# Editing a nanobody against a Xanthomonadales globin

The target is a globin domain-containing protein from a Xanthomonadales bacterium.

Target sequence: MNPEQITRLRRGFALLAADADGFARRFYDELFRIAPDARGLFTVDMALQRTKFVTMMASLVDMLDSASQSDVAARELGERHVGYGVRESDYDAVGTALLICLRHRLGEEWDESMETAWATFYGELAEAMIDGAEQA

Starting nanobody (both chains are numbered sequentially): QVQLQESGGGLVQAGGSLRLSCAASGSNVYDYNFDWDRQAPGKQRELVATIRRFGRIKYADSVKGRFTISRDNAKNTVYLQMNSLKPEDTAVYYCNANAYYEGSGPAEYWGQGTQVTVSS

Backbone model:
């Protein structure tokens, strides 16, 4: 991630954080609509799951200034997901739902530069998570 | 809805190069994962290269270091640059697009294929 992309990510996260639980609700609604099979990967307590999602995103965004910290955190997150049955195609569905929801939330702030920054961030995160899962 | 048209195949001598193109219509190449597969006569279809929507690129061991997959969003096209070609690379090469997208589950589309023939 270059500095311009990091600035875009932080701007996008600040905008979604104004109603973070609302964003997380729409994210899981969208994920389960496009990939219904993913529903079995989550607990029944979706309020807690939404809080964990927002907290995790905030942490990863805070680490963007340190590529080594971001990579280690992403690999450890991937390792923790090995036992849940997460497949590589599930990361594609998650990324798709995330970008759909960001586009809708950010409205006029969403442009090609913002989309590229978020897609790059997610792609690097997913790759590190997959690598971490494979090494576990 | 998505239509894929491959081009750039042909006859080439061993050691030569070709660039295959997969032009997409009906959707943006940025929104899809893309694969190049190949099928030689009498053999099963084989994954050659993949470029995932979120940037992950993978290659079959037999082509690593010789082939490069890429995409150009402005031209709405995915490429396979094939260098140091060998007779065993002779096959019909297929482009595949697959993704999850808004309003639907997973989708997959194939092109018709383009012939690559590498002579000794």
């Amino acid at each position: 991630m270059n500095p311009e992309q990091i600035t875009r990510l932080r701007r996008g996260f600040a905008l979604l954080a104004a109603d973070a639980d609302g964003f997380a609700r729409r994210f899981y609604d969208e994920l389960f609509r496009i990939a219904p099979d993913a529903r079995g990967l989550f607990t029944v307590d979706m309020a807690l799951q939404r809080t964990k999602f927002v907290t995790m995103m905030a942490s990863l965004v805070d680490m963007l200034d340190s590529a080594s910290q971001s990579d280690v955190a992403a690999r450890e997150l991937g390792e923790r997901h090995v036992g849940y049955g997460v497949r590589e195609s599930d990361y594609d569905a998650v990324g798709t739902a995330l970008l759909i929801c960001l586009r809708h939330r950010l409205g006029e702030e969403w442009d090609e530069s913002m989309e590229t920054a978020w897609a790059t961030f997610y792609g690097e995160l997913a790759e590190a998570m997959i690598d971490g899962a494979e090494q576990a | 809805q998505v239509q894929l048209q491959e081009s750039g195949g042909g006859l080439v001598q061993a050691g030569g190069s070709l660039r295959l193109s997969c032009a997409a219509s009906g959707s943006n190449v940025y929104d899809y994962n893309f694969d190049w597969d190949r099928q030689a006569p009498g053999k099963q279809r084989e994954l050659v290269a993949t470029i995932r929507r979120f940037g992950r690129i993978k290659y079959a061991d037999s082509v690593k270091g010789r082939f490069t997959i890429s995409r150009d969003n402005a031209k709405n096209t995915v490429y396979l640059q094939m260098n140091s070609l060998k007779p065993e690379d002779t096959a019909v090469y297929y482009c595949n697009a697959n993704a999850y997208y808004e309003g639907s589950g997973p989708a997959e589309y194939w092109g018709q294929g383009t012939q690559v023939t590498v002579s000794s």

Every structure and binding verdict here comes from computation rather than experiment.

## The binder loops around target Asp92

Q: What do binder edits Arg52→His, Glu102→Tyr and Ser104→Met do together? Arg52 forms a salt bridge with target Asp92, Glu102 engages target Ile100, Arg103 and His104, and Ser104 has no regular partner.

A: The calculation disfavors the mutant and cannot place it reliably. Giving up salt bridges is a plausible cause, though no edit is isolated.

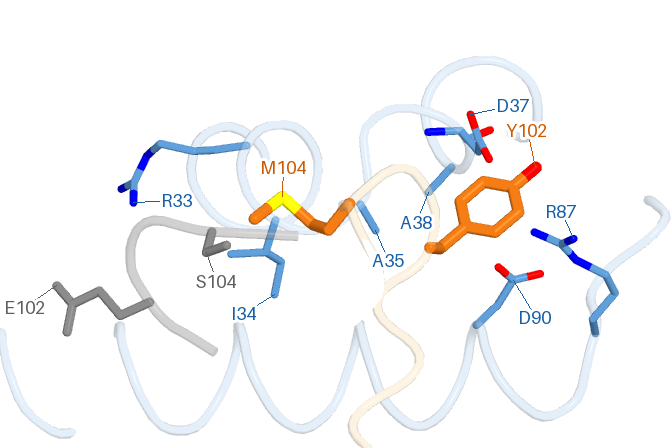
Glu102→Tyr and Ser104→Met overlaid on the parent pose near target Arg33, Ile34 and Asp37, with old side chains gray, new ones orange and target residues blue. Throughout, dashed lines are the polar contacts of just the one model drawn; a bond that most other predictions lack is treated as absent in the text.

Q: How about Asn33→Ile, Arg56→Asn and Tyr100→Ile? Asn33 hydrogen-bonds to target Asp92, Arg56 pairs with target Glu88 and Glu134, and Tyr100 rests against target Ile34, Ala35, Asp92 and Ala93.

A: The predicted effect is negative. No dependable pose emerges, perhaps because polar and aromatic contacts are disturbed at once.

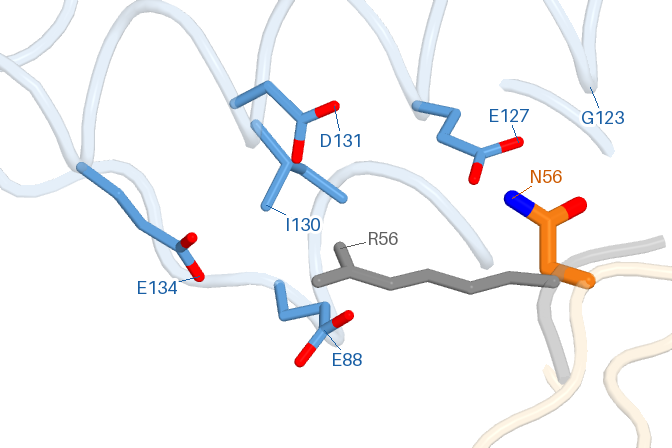
Arg56→Asn overlaid on the parent pose, near target Glu88, Ile130 and Glu134.

Q: Does Pro106→Arg matter, given that this CDR3 proline only grazes target Ile34?

A: It outperforms in silico and joins the parent sequence. The arginine finds no lasting partner, so contacts do not explain the gain.

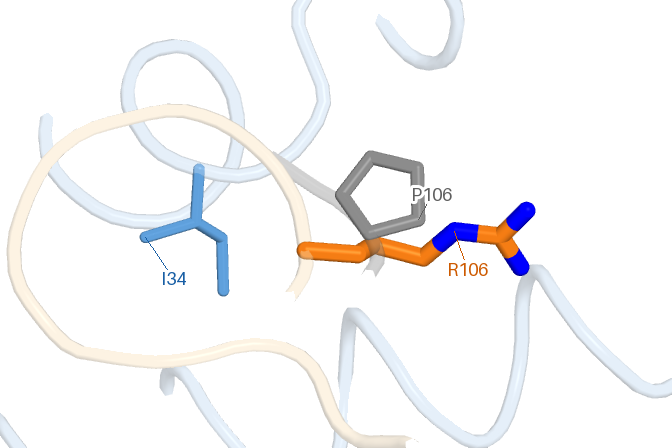
Pro106→Arg beside target Ile34.

Q: What follows from Asn33→His, Arg52→His and Gly103→Asp? The first two positions engage target Asp92, while Gly103 brushes target Ile34.

A: The mutant is strongly disfavored by the calculation, and its placement is uncertain. Histidine is shorter than arginine and mostly neutral, so it probably makes a poor partner for Asp92, though the other edits may contribute.

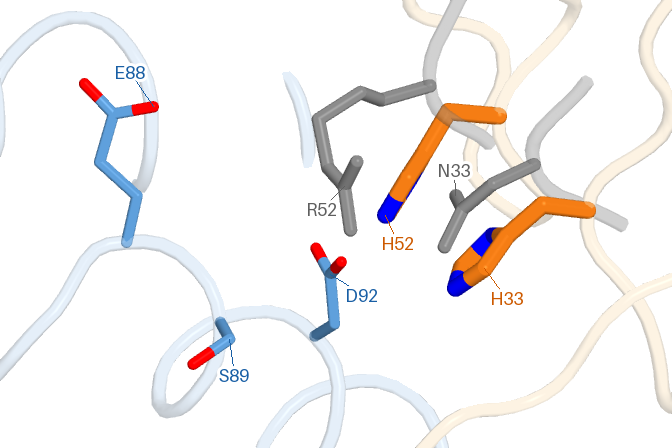
Arg52→His and Asn33→His near target Glu88, Ser89 and Asp92.

## CDR1 and the CDR3 loop

Q: What about Tyr30→Lys? This CDR1 tyrosine lay against target Glu115 at the start but has no consistent contact in the parent sequence.

A: The predicted effect is large and positive, and the edit is kept. Lys30 forms a salt bridge with Glu115. Binder Asp31 sits near that same glutamate, so a positive charge may also offset their repulsion.

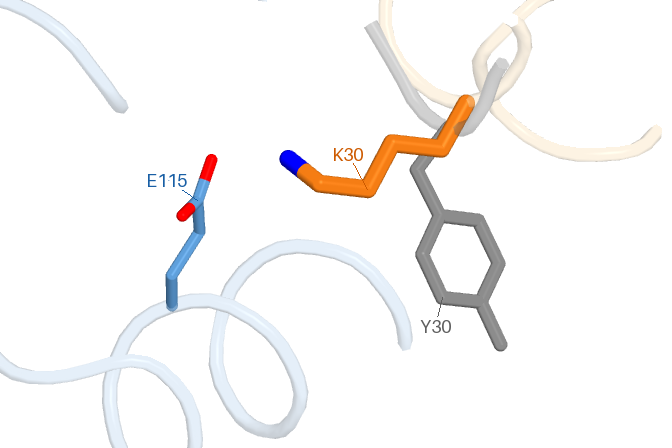
Tyr30→Lys with target Glu115.

Q: And Gly103→Lys, where the binder's glycine lightly touches target Glu30?

A: It underperforms in silico. The lysine gains no stable partner, although binder Glu102 adds a backbone hydrogen bond to target Arg33. The loop may need glycine's flexibility.

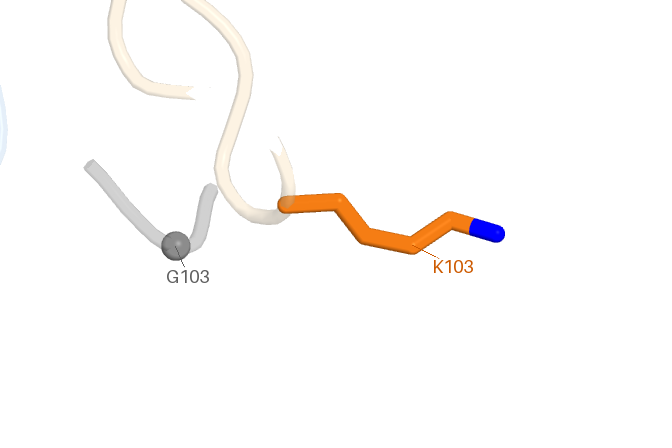
Gly103→Lys, with no target residue close enough to draw.

Q: What happens with Tyr100→Lys? The ring lies against target Ile34, Ala35, Asp92, Ala93 and Thr96.

A: This edit is predicted to destabilize the complex. Lys100 holds none of those contacts, the pose shifts, and binder Glu102 loses target Ile100, Arg103 and His104. The broad ring probably positions the loop in a way a flexible chain cannot.

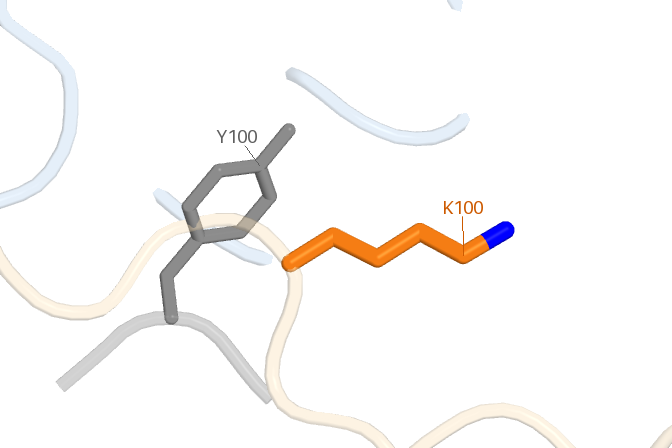
Tyr100→Lys, with the old binder overlaid on the new pose and no target residue close enough to draw.

Q: How do Lys30→Tyr, Asn33→Thr and Ser104→Thr fare? Lys30 pairs with target Glu115, Asn33 bonds to target Asp92, and Ser104 lacks a partner.

A: The calculation disfavors them. Thr33 keeps the hydrogen bond and Thr104 stays unengaged, but the Glu115 salt bridge disappears. That loss is the likeliest cause, given the earlier single edit at position 30.

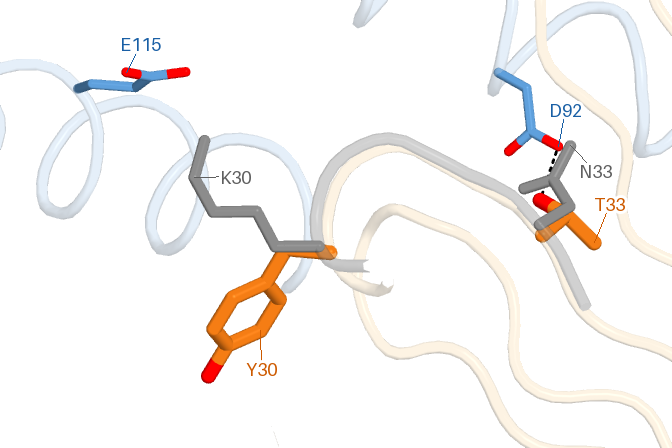
Asn33→Thr and Lys30→Tyr with target Asp92 and Glu115.

Q: What comes of Arg52→Leu, Tyr100→Glu and Tyr101→Val? Arg52 pairs with target Asp92, Tyr100 covers the target patch around Ile34 and Ala93, and Tyr101 skims Ile34.

A: The predicted effect is negative. Glu100 makes a salt bridge with target Arg33 and still meets Ile34 and Thr96, but Leu52 and Val101 stay out of contact. The new ion pair apparently cannot repay the lost ring and Asp92 bridge.

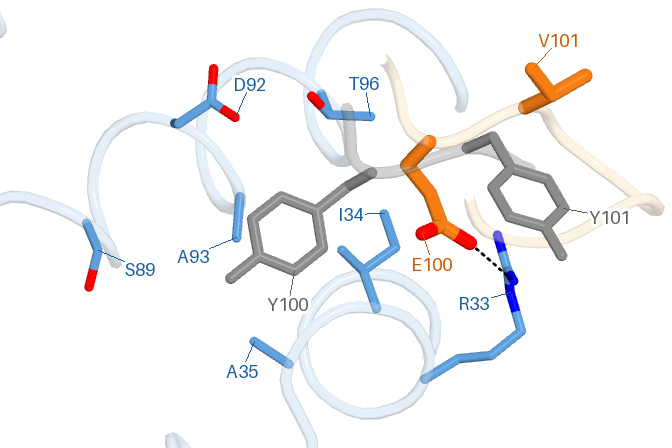
Tyr100→Glu and Tyr101→Val near target Arg33, Ile34 and Thr96.

Q: What does Tyr101→Phe do alone, at a position that just reaches target Ile34?

A: The prediction is essentially unchanged, and the parent sequence stays. Phenylalanine makes the same glancing contact, suggesting the hydroxyl contributes little.

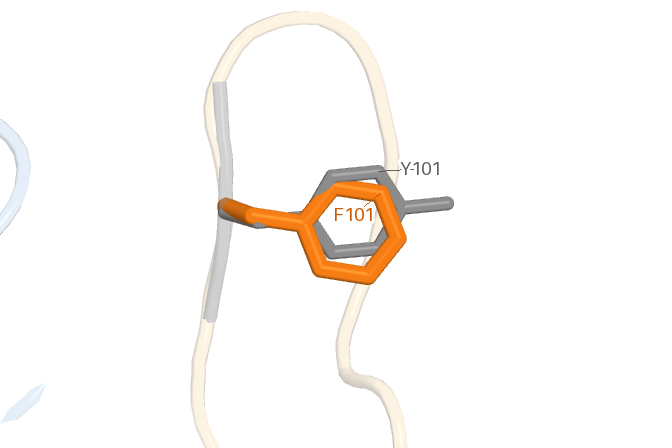
Tyr101→Phe, with no target residue close enough to draw.

## CDR2 and the loops beside it

Q: What is the effect of Phe54→Tyr, Arg56→Pro and Gly103→Leu? Phe54 nestles among target Asp92, Gly95, Leu99, Ala119 and Tyr122. Arg56 meets target Glu88, Ile130, Asp131 and Glu134, and Gly103 grazes target Glu30.

A: The mutant underperforms badly in silico and yields no trustworthy pose. A hydroxyl could crowd the Phe54 pocket, proline could distort CDR2, or leucine could strain CDR3; these causes cannot be separated.

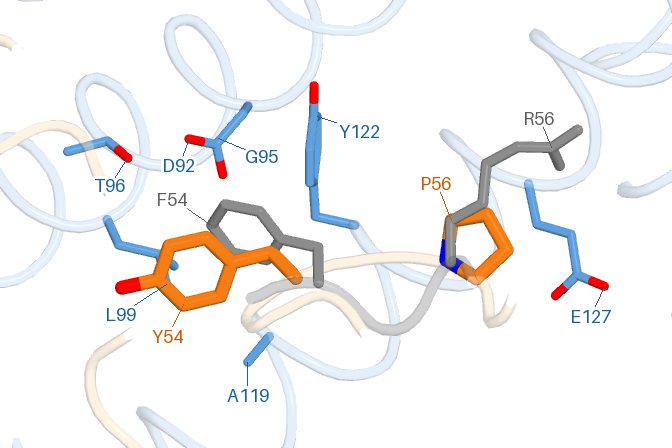
Phe54→Tyr and Arg56→Pro near target Leu99, Tyr122 and Glu127.

Q: What if Asn28→Ser and Asn33→Ser accompany Tyr101→Phe? Asn28 has no regular partner, Asn33 bonds to target Asp92, and Tyr101 skims target Ile34.

A: The calculation favors this mutant, which becomes the parent sequence. Ser33 retains the hydrogen bond, and the other two positions keep much the same contacts. Since Tyr101→Phe alone was neutral, the serines may be responsible, but the contacts do not show how.

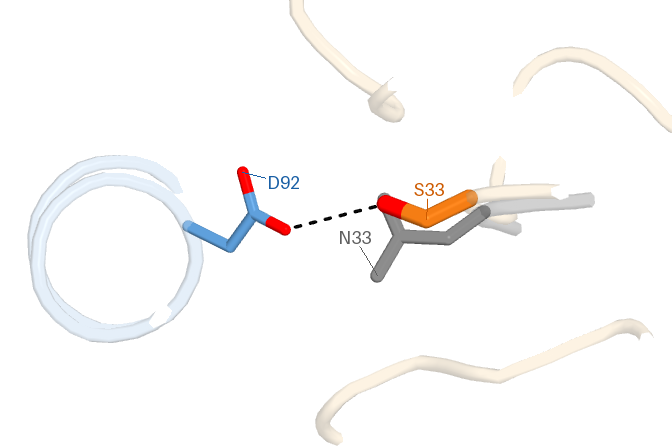
Asn33→Ser with target Asp92.

Q: How does Arg56→Phe compare? The arginine now forms salt bridges with target Glu88, Glu127, Asp131 and Glu134 and leans on Ile130.

A: The computed result is about level, so arginine stays. Phe56 gives up the salt bridges and rests against Glu88 and Ile130. Exposed ion pairs compete with water, which may be why ring packing can substitute for them.

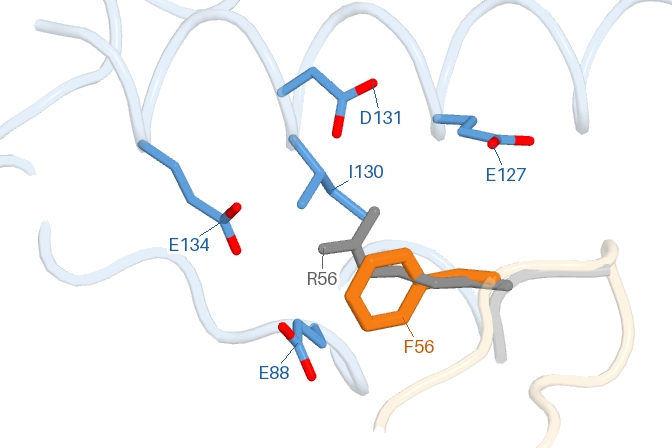
Arg56→Phe among target Glu88, Glu127, Ile130, Asp131 and Glu134.

Q: And Phe54→Ile, in the target pocket lined by Gly95, Leu99, Ala119 and Tyr122?

A: It is predicted to destabilize the complex severely, with no reliable pose remaining. Isoleucine is also hydrophobic, so shape seems to matter: a short, branched side chain probably cannot fill the space that tiny Gly95 leaves for a flat ring.

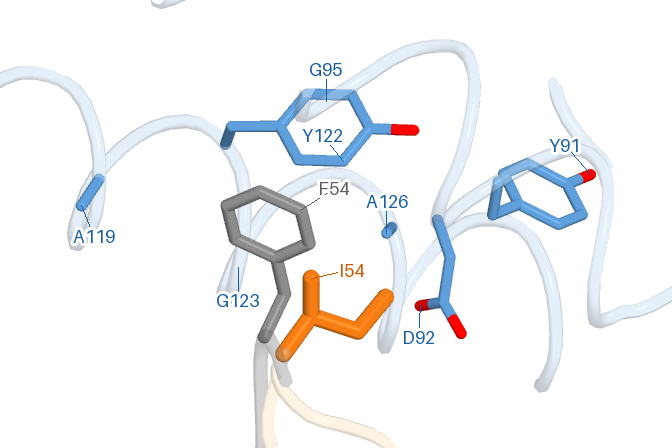
Phe54→Ile near target Gly95, Ala119 and Tyr122.

Q: What do Arg53→Thr, Ile57→Lys and Asn98→Glu bring? Arg53 hydrogen-bonds to target Thr96, while the other two have no consistent target contact.

A: The mutant outperforms in silico, and all three edits carry forward. Thr53 sits against target Asp92 with a backbone hydrogen bond, while binder Ser33 loses its own bond to that residue. Lys57 and Glu98 remain unengaged, and binder Lys58 now meets target Glu88. CDR2 may be seated more snugly, but no single edit can be credited.

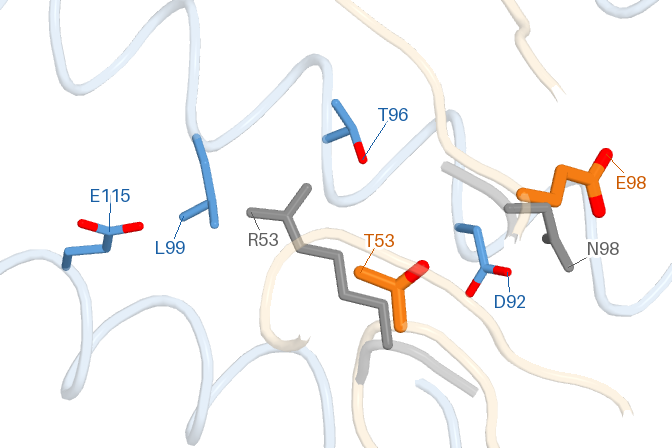
Arg53→Thr and Asn98→Glu near target Asp92, Thr96 and Leu99.

Q: What about Phe54→Leu, Arg56→Ile and Arg106→Lys? Phe54 occupies the pocket by target Tyr122, Arg56 spans the acidic residues around target Ile130, and Arg106 brushes target Ile34.

A: The predicted effect is strongly negative, and the binder cannot be placed with confidence. Losing the ring at position 54 is the leading suspect, as with isoleucine, though the other edits may add to it.

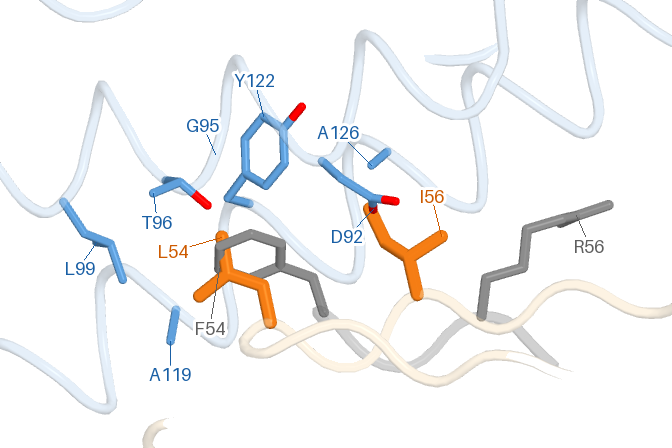
Phe54→Leu and Arg56→Ile near target Gly95, Leu99 and Tyr122.

## CDR3 at target Arg103 and His104

Q: What does Glu102→Met do? The glutamate forms a salt bridge with target Arg103, hydrogen-bonds to His104 and touches Ile100, but it also lies near the like-charged target Glu30.

A: The calculation heavily disfavors it. Met102 makes no lasting contact, and binder Tyr100 loses target Thr96. The carboxylate's partners appear to outweigh any repulsion from Glu30.

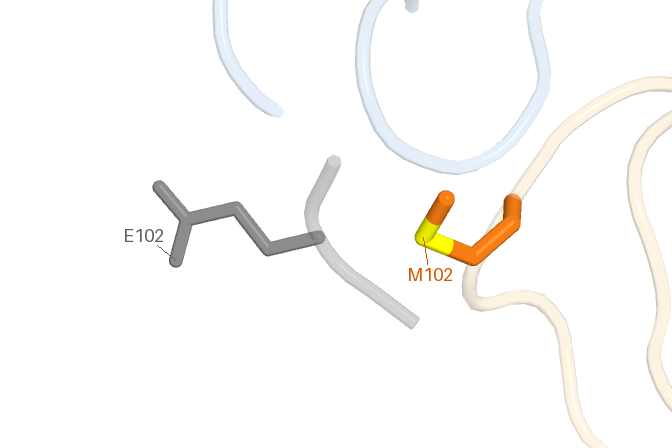
Glu102→Met, with the old binder overlaid on the new pose and no target residue close enough to draw.

## What this target wants

The best design carries Asn28→Ser, Tyr30→Lys, Asn33→Ser, Arg53→Thr, Ile57→Lys, Asn98→Glu, Tyr101→Phe and Pro106→Arg. It far outperforms the starting nanobody in silico, and its interface is predicted with confidence.

Final sequence: QVQLQESGGGLVQAGGSLRLSCAASGSSVKDYSFDWDRQAPGKQRELVATIRTFGRKKYADSVKGRFTISRDNAKNTVYLQMNSLKPEDTAVYYCNAEAYFEGSGRAEYWGQGTQVTVSS

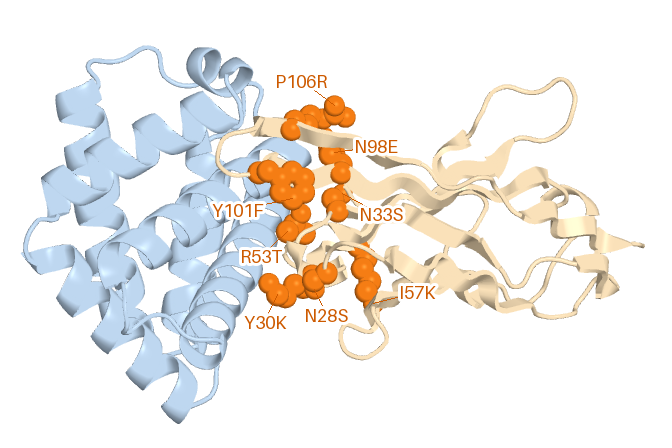
The final complex, with the target pale blue, the binder pale orange and side chains that differ from the start as orange spheres.

The predictions favor two aromatic anchors on the binder: Phe54 in the pocket by target Gly95, Leu99, Ala119 and Tyr122, and Tyr100 across target Ile34, Ala35 and Ala93. They also favor matched charges, with Lys30 facing target Glu115 and Glu102 facing target Arg103 and His104. Arg52 pairs with target Asp92 and looks worth keeping, although it was only replaced alongside other edits. Thr53 adds a backbone bond to that same aspartate, and Lys58 pairs with target Glu88.

There is more freedom at binder position 56, where arginine and phenylalanine fare alike, and at position 101, where tyrosine and phenylalanine do. The calculations argue against aliphatic replacements for Phe54, giving up the ring at position 100, neutralizing Lys30 or Glu102, and putting a long side chain in place of binder Gly103.